Reading a minibinder's interface with Helicobacter acyl carrier protein

The target is acyl carrier protein from Helicobacter: MENTIEKRIYRILSSVLDMCVDESTHICMENCEQWSSLAHIDIVMSVEEEFGICFKESDLASIVSQESLILKVQEILSHNKKAL

The starting design is a minibinder of 72 residues: SIRRALEAAEERELRKLGSLYNQGAGLFKMAKASSSGKERKILSAELDKKLNEYWPTLNFILEIKAALAALQ

Co-folded model of the target and the binder:
């Protein structure tokens, strides 16, 4: 059982959106009615807490799909390791 | 130039989005922590105001990004 970045994000998305989210779902703000503005706030806050990160203003605008969320989290975590 | 104007607009709207997120996140947390149903209703109403502004701001930023990409 791996607790990868992707699986942790799928768990958060599934919980906030009340649906099954995995690598095959390809959900985004445009195709998922459950991804409301409230859900978006909840997702961003939950991910920041889960990974101990802070999204910059420019990062917030790039979080529009499950894929872009995963990529942004990976980017931030990779950058933090370089800073150490 | 049109590119410079679009970049300036994007920066302005991004700051607005960040401010709305910070206010919304704060209100969300306060509402969840409140033991008063009356207070939760007030906080939820304020949160709704921020969310109603957040979504159009985000969509406007996406339109600006598309316009900038079209200039390439």
């Amino acid at each position: 059982m791996e607790n990868t970045i992707e699986k942790r994000i799928y768990r958060i998305l599934s919980s906030v959106l009340d649906m099954c989210v995995d690598e095959s779902t390809h959900i985004c703000m445009e195709n998922c009615e459950q991804w409301s503005s409230l859900a978006h706030i909840d997702i961003v806050m939950s991910v920041e807490e889960e990974f101990g990160i802070c999204f910059k203003e420019s990062d917030l605008a790039s979080i529009v799909s499950q894929e872009s969320l995963i990529l942004k989290v990976q980017e931030i975590l990779s950058h933090n390791k370089k800073a150490l | 130039s049109i590119r410079r104007a679009l970049e300036a607009a994007e920066e302005r709207e991004l700051r607005k989005l960040g401010s709305l997120y910070n206010q919304g996140a704060g209100l969300f947390k306060m509402a969840k922590a409140s033991s008063s149903g009356k207070e939760r209703k007030i906080l939820s109403a304020e949160l709704d105001k921020k969310l109603n502004e957040y979504w159009p701001t985000l969509n406007f930023i996406l339109e600006i990004k598309a316009a900038l990409a079209a200039l390439q």

The site is mostly helical. It includes the target's stretch from Ser36 to Glu48, with nonpolar Leu38, Ile41, Val44 and Met45, and another stretch around Ser58, Leu60 and Ala61. The binder faces it with two helices: positions 14 to 29 lie in the first, and positions 47 to 62 in the second. All structures here are predicted, and each shift in binding is a computational model's assessment rather than a measurement. Every step makes one change to the running best, initially the starting design.

What happens on changing alanine 25 to phenylalanine, in the binder's first helix? The variant scores far below the running best. Ala25 rests against the target's Met45, and with phenylalanine there the model cannot place the binder reliably. The ring may need more room than this spot offers.

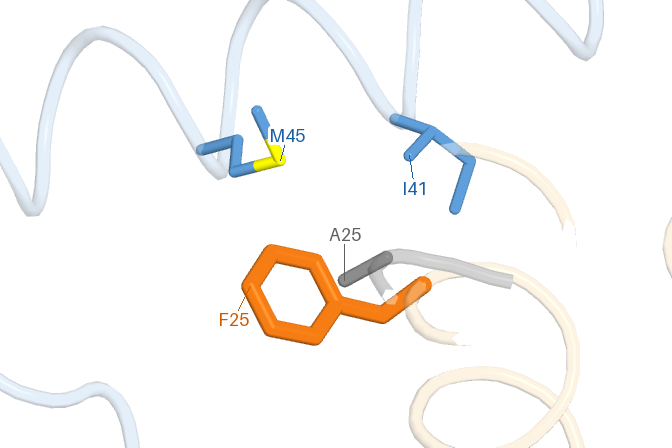
Alanine 25 to phenylalanine, with the old side chain in gray, the new one in orange, and target residues Ile41 and Met45 in blue. Here and below, any dashes link polar atoms that lie close in one sampled model; only those that persist from model to model count as bonds in the text.

How does tyrosine 21 to aspartate fare, one helical turn earlier? It scores far below the start. Tyr21 lies against the target's Ile41, Val44, Met45 and Leu60 and forms a hydrogen bond to Glu48. Aspartate yields no dependable bound structure, plausibly because a short, charged side chain cannot cover that oily patch.

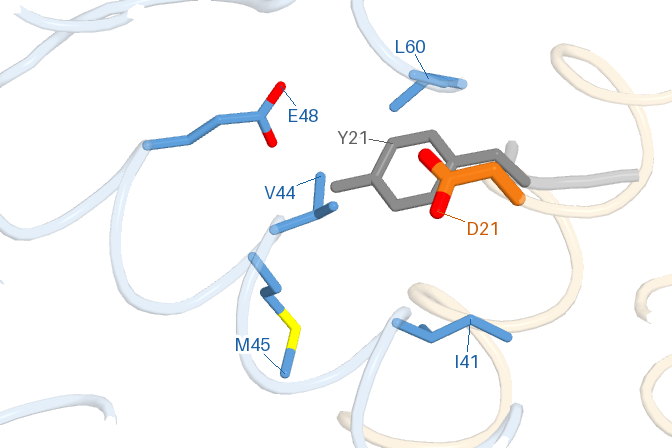
Tyrosine 21 to aspartate, with target residues Ile41, Val44, Met45, Glu48 and Leu60.

What about leucine 17 to glycine, in the same helix? This scores below the running best. Leu17 contacts the target's Leu60 and Ala61, whereas glycine only grazes Leu60. Elsewhere, binder Ile61 reaches target Ala61 and binder Leu58 leaves target Met29. Lost nonpolar contact is a likely cost, and glycine's flexibility may also loosen the helix.

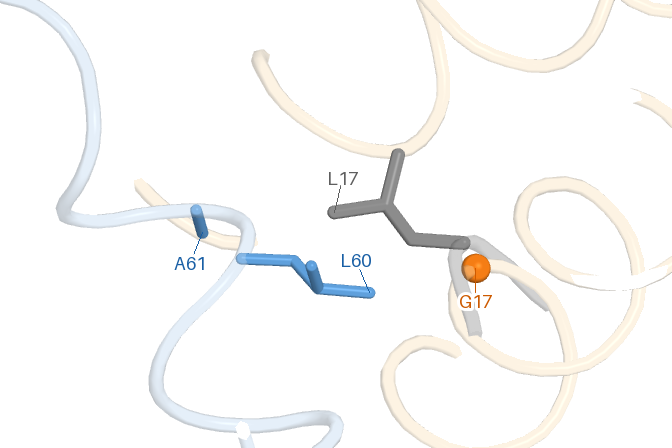
Leucine 17 to glycine, beside the target's Leu60 and Ala61.

Where does alanine 25 to methionine land? It scores below the start. Methionine touches the target's Met45 just as alanine does, but the binder's Tyr21 loses its own contact with that residue. The longer side chain seems to compete with its neighbor, though it may bend aside more easily than phenylalanine can.

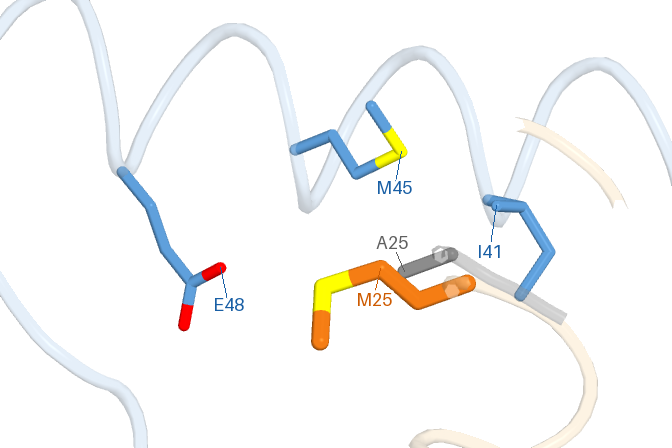
Alanine 25 to methionine, near the target's Ile41, Met45 and Glu48.

What follows from changing tyrosine 21 to threonine? The design scores far below the running best, and no trustworthy arrangement of the two proteins emerges. Threonine is uncharged, so charge cannot be the whole problem at this position. Like aspartate, it is probably too short to span the target surface from Ile41 to Leu60.

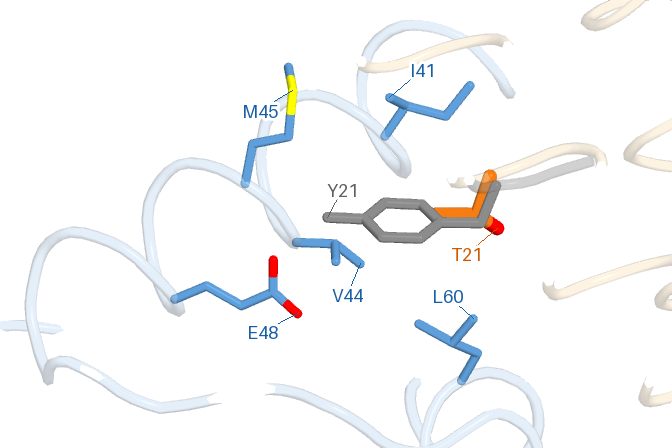
Tyrosine 21 to threonine, with target residues Ile41, Val44, Met45, Glu48 and Leu60.

In the second helix, what does tyrosine 54 to lysine do? It scores far below the start. Tyr54 both leans on the target's His40 and hydrogen-bonds to it, while the lysine variant has no reliable placement. A flexible, positively charged chain appears to be a poor substitute for a ring that offers histidine both a flat surface and a hydroxyl.

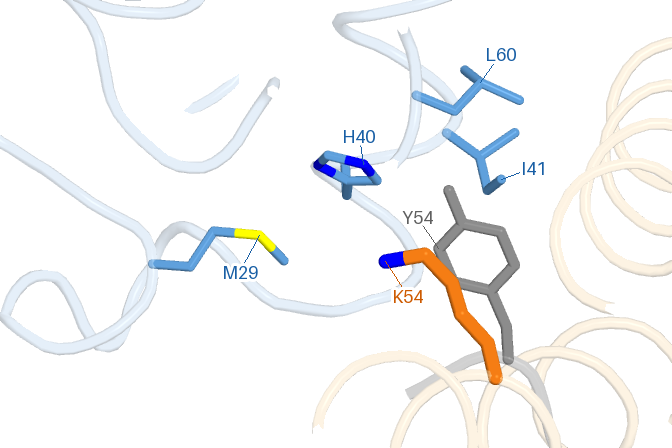
Tyrosine 54 to lysine, with the target's Met29, His40, Ile41 and Leu60.

How does the design respond to leucine 17 to serine? Its score falls far below the running best. The model no longer settles on a bound arrangement, so there are no new contacts to inspect. A small polar group presumably suits the target's Leu60 and Ala61 much less than leucine's hydrocarbon does.

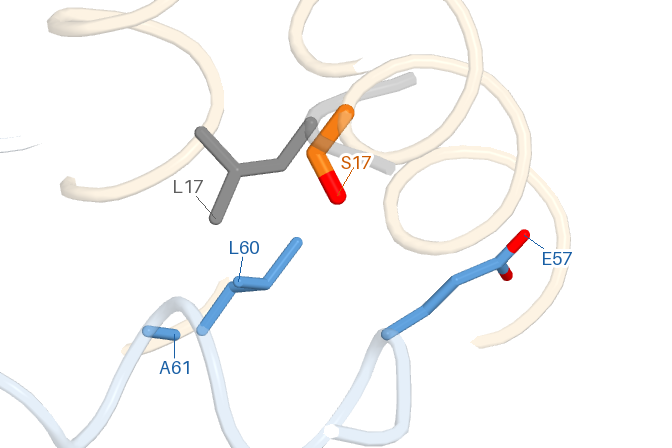
Leucine 17 to serine, near the target's Glu57, Leu60 and Ala61.

What comes of leucine 51 to aspartate, in the second helix? This step scores below the running best. Leu51 touches the target's Ser37, Leu38 and Ile41. Aspartate keeps the first two, hydrogen-bonding to both backbones and to the Ser37 side chain, but loses Ile41; binder Leu47 also meets target Leu38. The new bonds may not repay the cost of drawing a charge out of water.

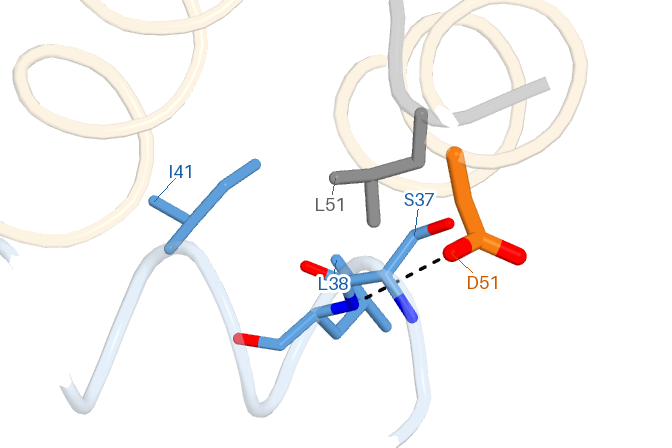
Leucine 51 to aspartate, beside the target's Ser37, Leu38 and Ile41.

And tyrosine 21 to valine? It scores far below the start, with no convincing complex predicted. Valine is nonpolar, like the target's Ile41, Val44, Met45 and Leu60, so oiliness alone seems insufficient. It lacks the reach of the ring, and its branching next to the backbone is also less favorable in a helix.

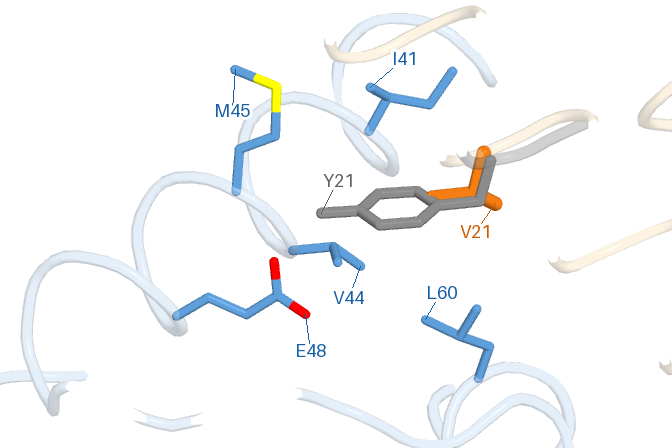
Tyrosine 21 to valine, with target residues Ile41, Val44, Met45, Glu48 and Leu60.

What is the effect of leucine 17 to lysine? The variant scores far below the running best, and its position on the target becomes uncertain. Lysine has ample length, but it brings a charge to where leucine meets the target's Leu60 and Ala61. Taken with glycine and serine, this suggests a need for nonpolar bulk.

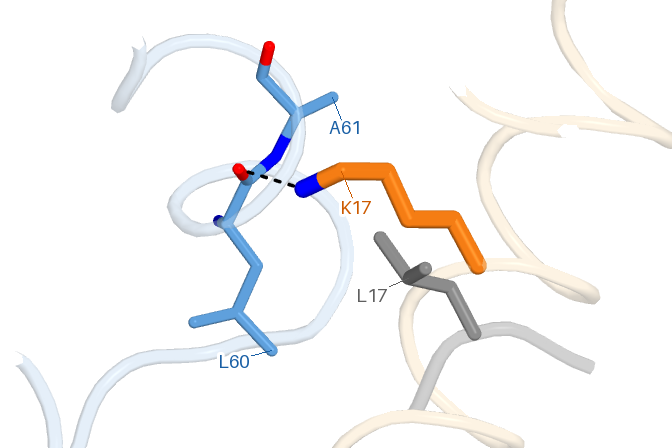
Leucine 17 to lysine, beside the target's Leu60 and Ala61.

How does tyrosine 21 to phenylalanine compare? It scores above the start and becomes the running best. The ring still covers the target's Ile41, Val44, Met45 and Leu60, while the hydrogen bond to Glu48 disappears and binder Leu51 loses touch with target Ile41. The ring therefore appears to be the useful part of tyrosine, although the contacts do not explain the gain itself.

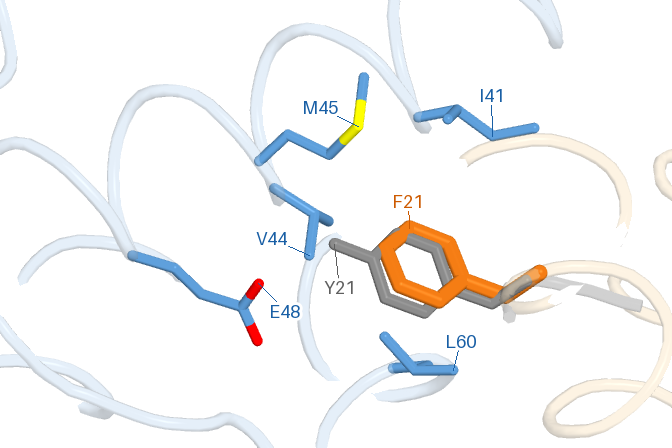
Tyrosine 21 to phenylalanine, with target residues Ile41, Val44, Met45, Glu48 and Leu60.

With Phe21 carried forward, what does leucine 47 to phenylalanine bring? The result scores far below the running best. Leu47, in the second helix, only brushes the target's Leu38, whereas phenylalanine presses against both Leu38 and Ile41. Added contact does not account for the drop; crowding by the rigid ring is one possibility.

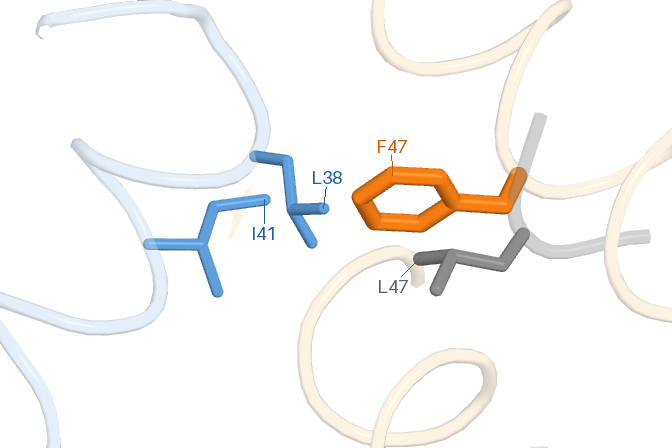
Leucine 47 to phenylalanine, beside the target's Leu38 and Ile41.

What if the change is phenylalanine 21 to isoleucine? That scores far below the running best and leaves the model unsure how the binder sits. Isoleucine is strongly hydrophobic, but like valine it is branched and lacks a broad face. The target patch around Val44 and Met45 seems to call for an aromatic shape.

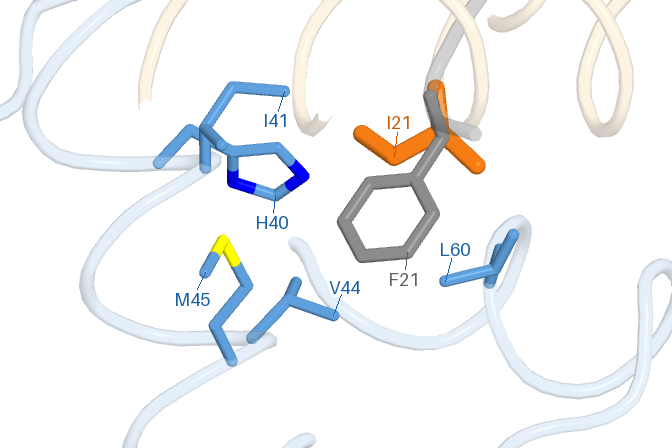
Phenylalanine 21 to isoleucine, with target residues His40, Ile41, Val44, Met45 and Leu60.

How does leucine 14 to isoleucine turn out, earlier in the first helix? It scores above the running best and is kept. Leucine touches the target's Ser58, and isoleucine reaches Glu57 as well. In the other helix, the binder's Tyr54, Leu58 and Ile61 gain contacts with the target's Ser37, His40 and Ala61, respectively. Moving one branch may let both helices settle more snugly.

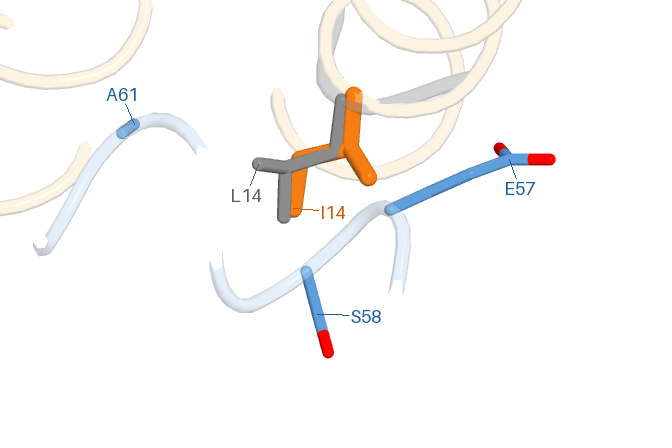
Leucine 14 to isoleucine, near the target's Glu57, Ser58 and Ala61.

On the design with Ile14 and Phe21, where does leucine 51 to tyrosine land? It scores far below the running best. Tyrosine keeps the target's Ser37 but trades Leu38 for Ile41. The binder's Phe28, Leu47 and Leu58 pick up contacts, yet its Phe21 and Ala25 both lose target Met45, and its Tyr54 loses target Ser37. The larger ring may shift the binder away from more valuable contacts.

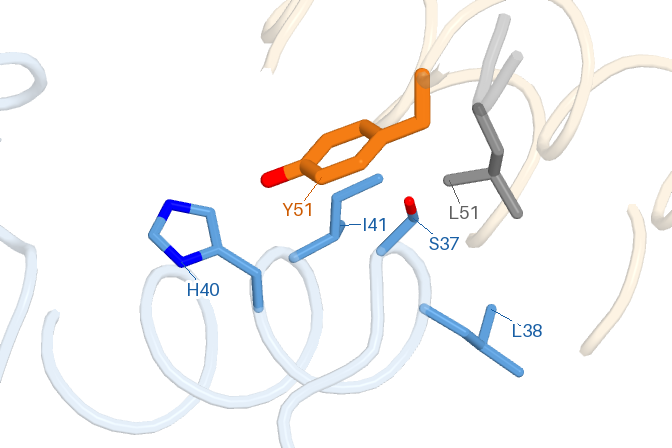
Leucine 51 to tyrosine, with the target's Ser37, Leu38, His40 and Ile41.

What happens on returning phenylalanine 21 to tyrosine, now alongside Ile14? The score is about level with the running best, and Phe21 stays. The hydrogen bond to the target's Glu48 returns, and the ring's nonpolar contacts are unchanged. The bond again brings no evident benefit, and phenylalanine's earlier advantage seems to depend on the surrounding design.

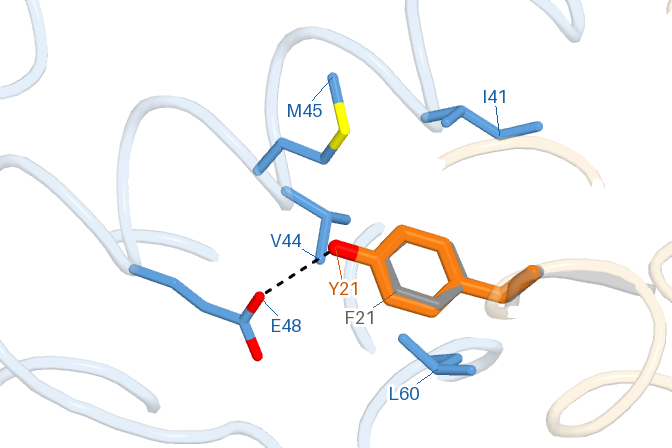
Phenylalanine 21 to tyrosine, with target residues Ile41, Val44, Met45, Glu48 and Leu60.

Farther along the second helix, how does leucine 62 to asparagine fare? It scores about the same, and the change is not kept. In the running best, Leu62 rests on the target's Ala61; asparagine instead hydrogen-bonds to that residue's backbone. One modest interaction may simply replace another of similar worth.

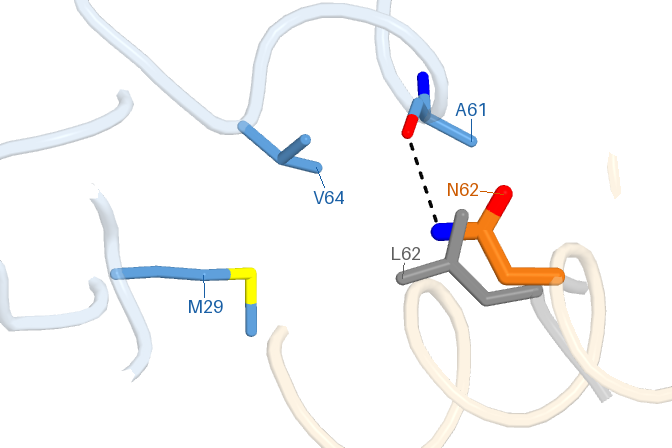
Leucine 62 to asparagine, near the target's Met29, Ala61 and Val64.

What does leucine 47 to phenylalanine do with Ile14 in place? It again scores far below the running best. As before, a glancing touch on the target's Leu38 becomes fuller contact with Leu38 and Ile41, which leaves the loss unexplained. Seeing it in both designs suggests that the ring itself is unwelcome here.

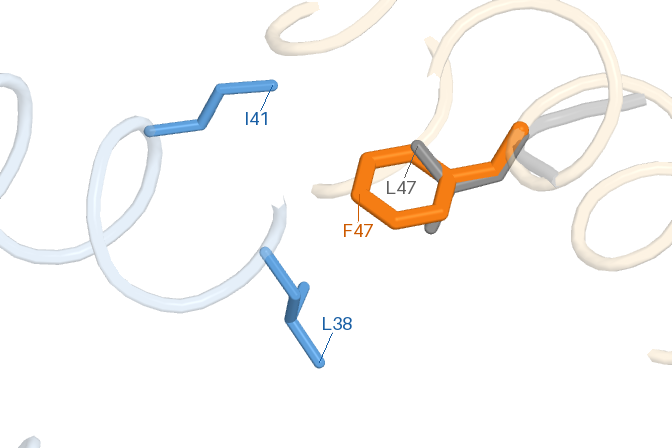
Leucine 47 to phenylalanine, shown with target residues Leu38 and Ile41.

What comes of tryptophan 55 to leucine, in the second helix? It scores above the running best and is carried forward. Trp55 at this point touches the target's Met29, Trp35, Ser36, Ser37 and His40, while leucine keeps only Met29 and Ser37. The contacts alone do not explain the gain, but a smaller, helix-friendly side chain may fit more easily beside the target's loop at Ser36.

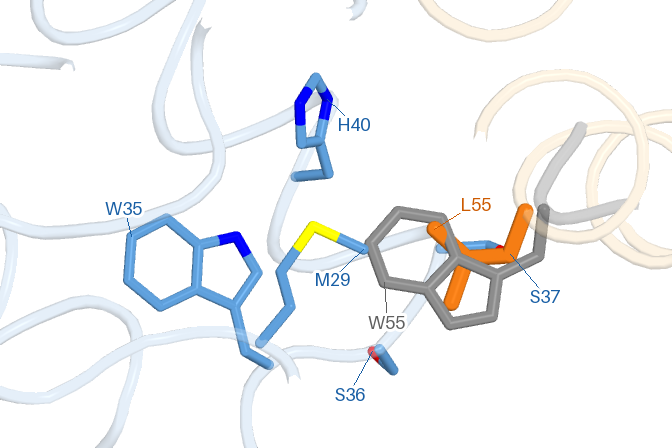
Tryptophan 55 to leucine, with the target's Met29, Trp35, Ser36, Ser37 and His40.

The best design overall combines leucine 14 to isoleucine, tyrosine 21 to phenylalanine and tryptophan 55 to leucine. It scores far above the start, and its interface is predicted with confidence.

Its sequence is: SIRRALEAAEEREIRKLGSLFNQGAGLFKMAKASSSGKERKILSAELDKKLNEYLPTLNFILEIKAALAALQ

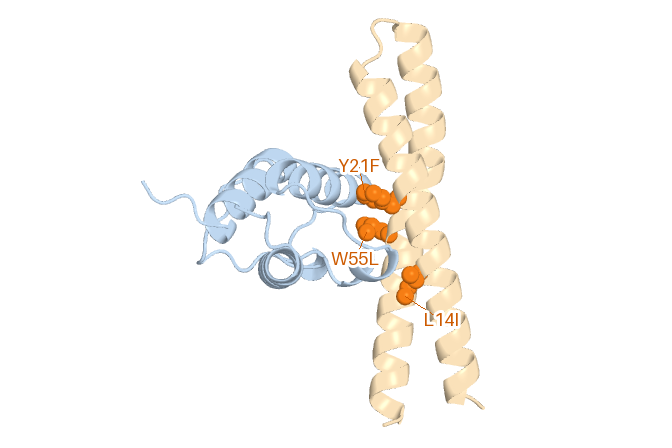
The whole final complex, with the target in pale blue, the binder in pale orange, and side chains that differ from the start as orange spheres.

So what does this target want from a binder? The predictions favor a largely nonpolar face with carefully sized side chains. In the binder's first helix, that means an aromatic ring at position 21 over the target's Ile41, Val44, Met45 and Leu60, with phenylalanine scoring level with or above tyrosine. It also means leucine at 17 against target Leu60 and Ala61, isoleucine at 14 beside target Glu57 and Ser58, and a small alanine at 25 next to target Met45. The binder's Phe28 and Lys29 also contact Met45, though no step tests them.

In the second helix, the predictions favor tyrosine at 54 for the target's His40, leucine at 51 for its Ser37 and Leu38, and leucine at 55 for its Met29 and Ser37. Binder position 62 accepts either leucine or asparagine.

The binder changes they disfavor are charge at 17, 21, 51 or 54, very small side chains at 17, loss of the ring at 21, and extra bulk at 25, 47 or 51. Added hydrogen bonds and contacts do not by themselves improve predicted binding here; the fit of each side chain to its patch of the target appears to count for more.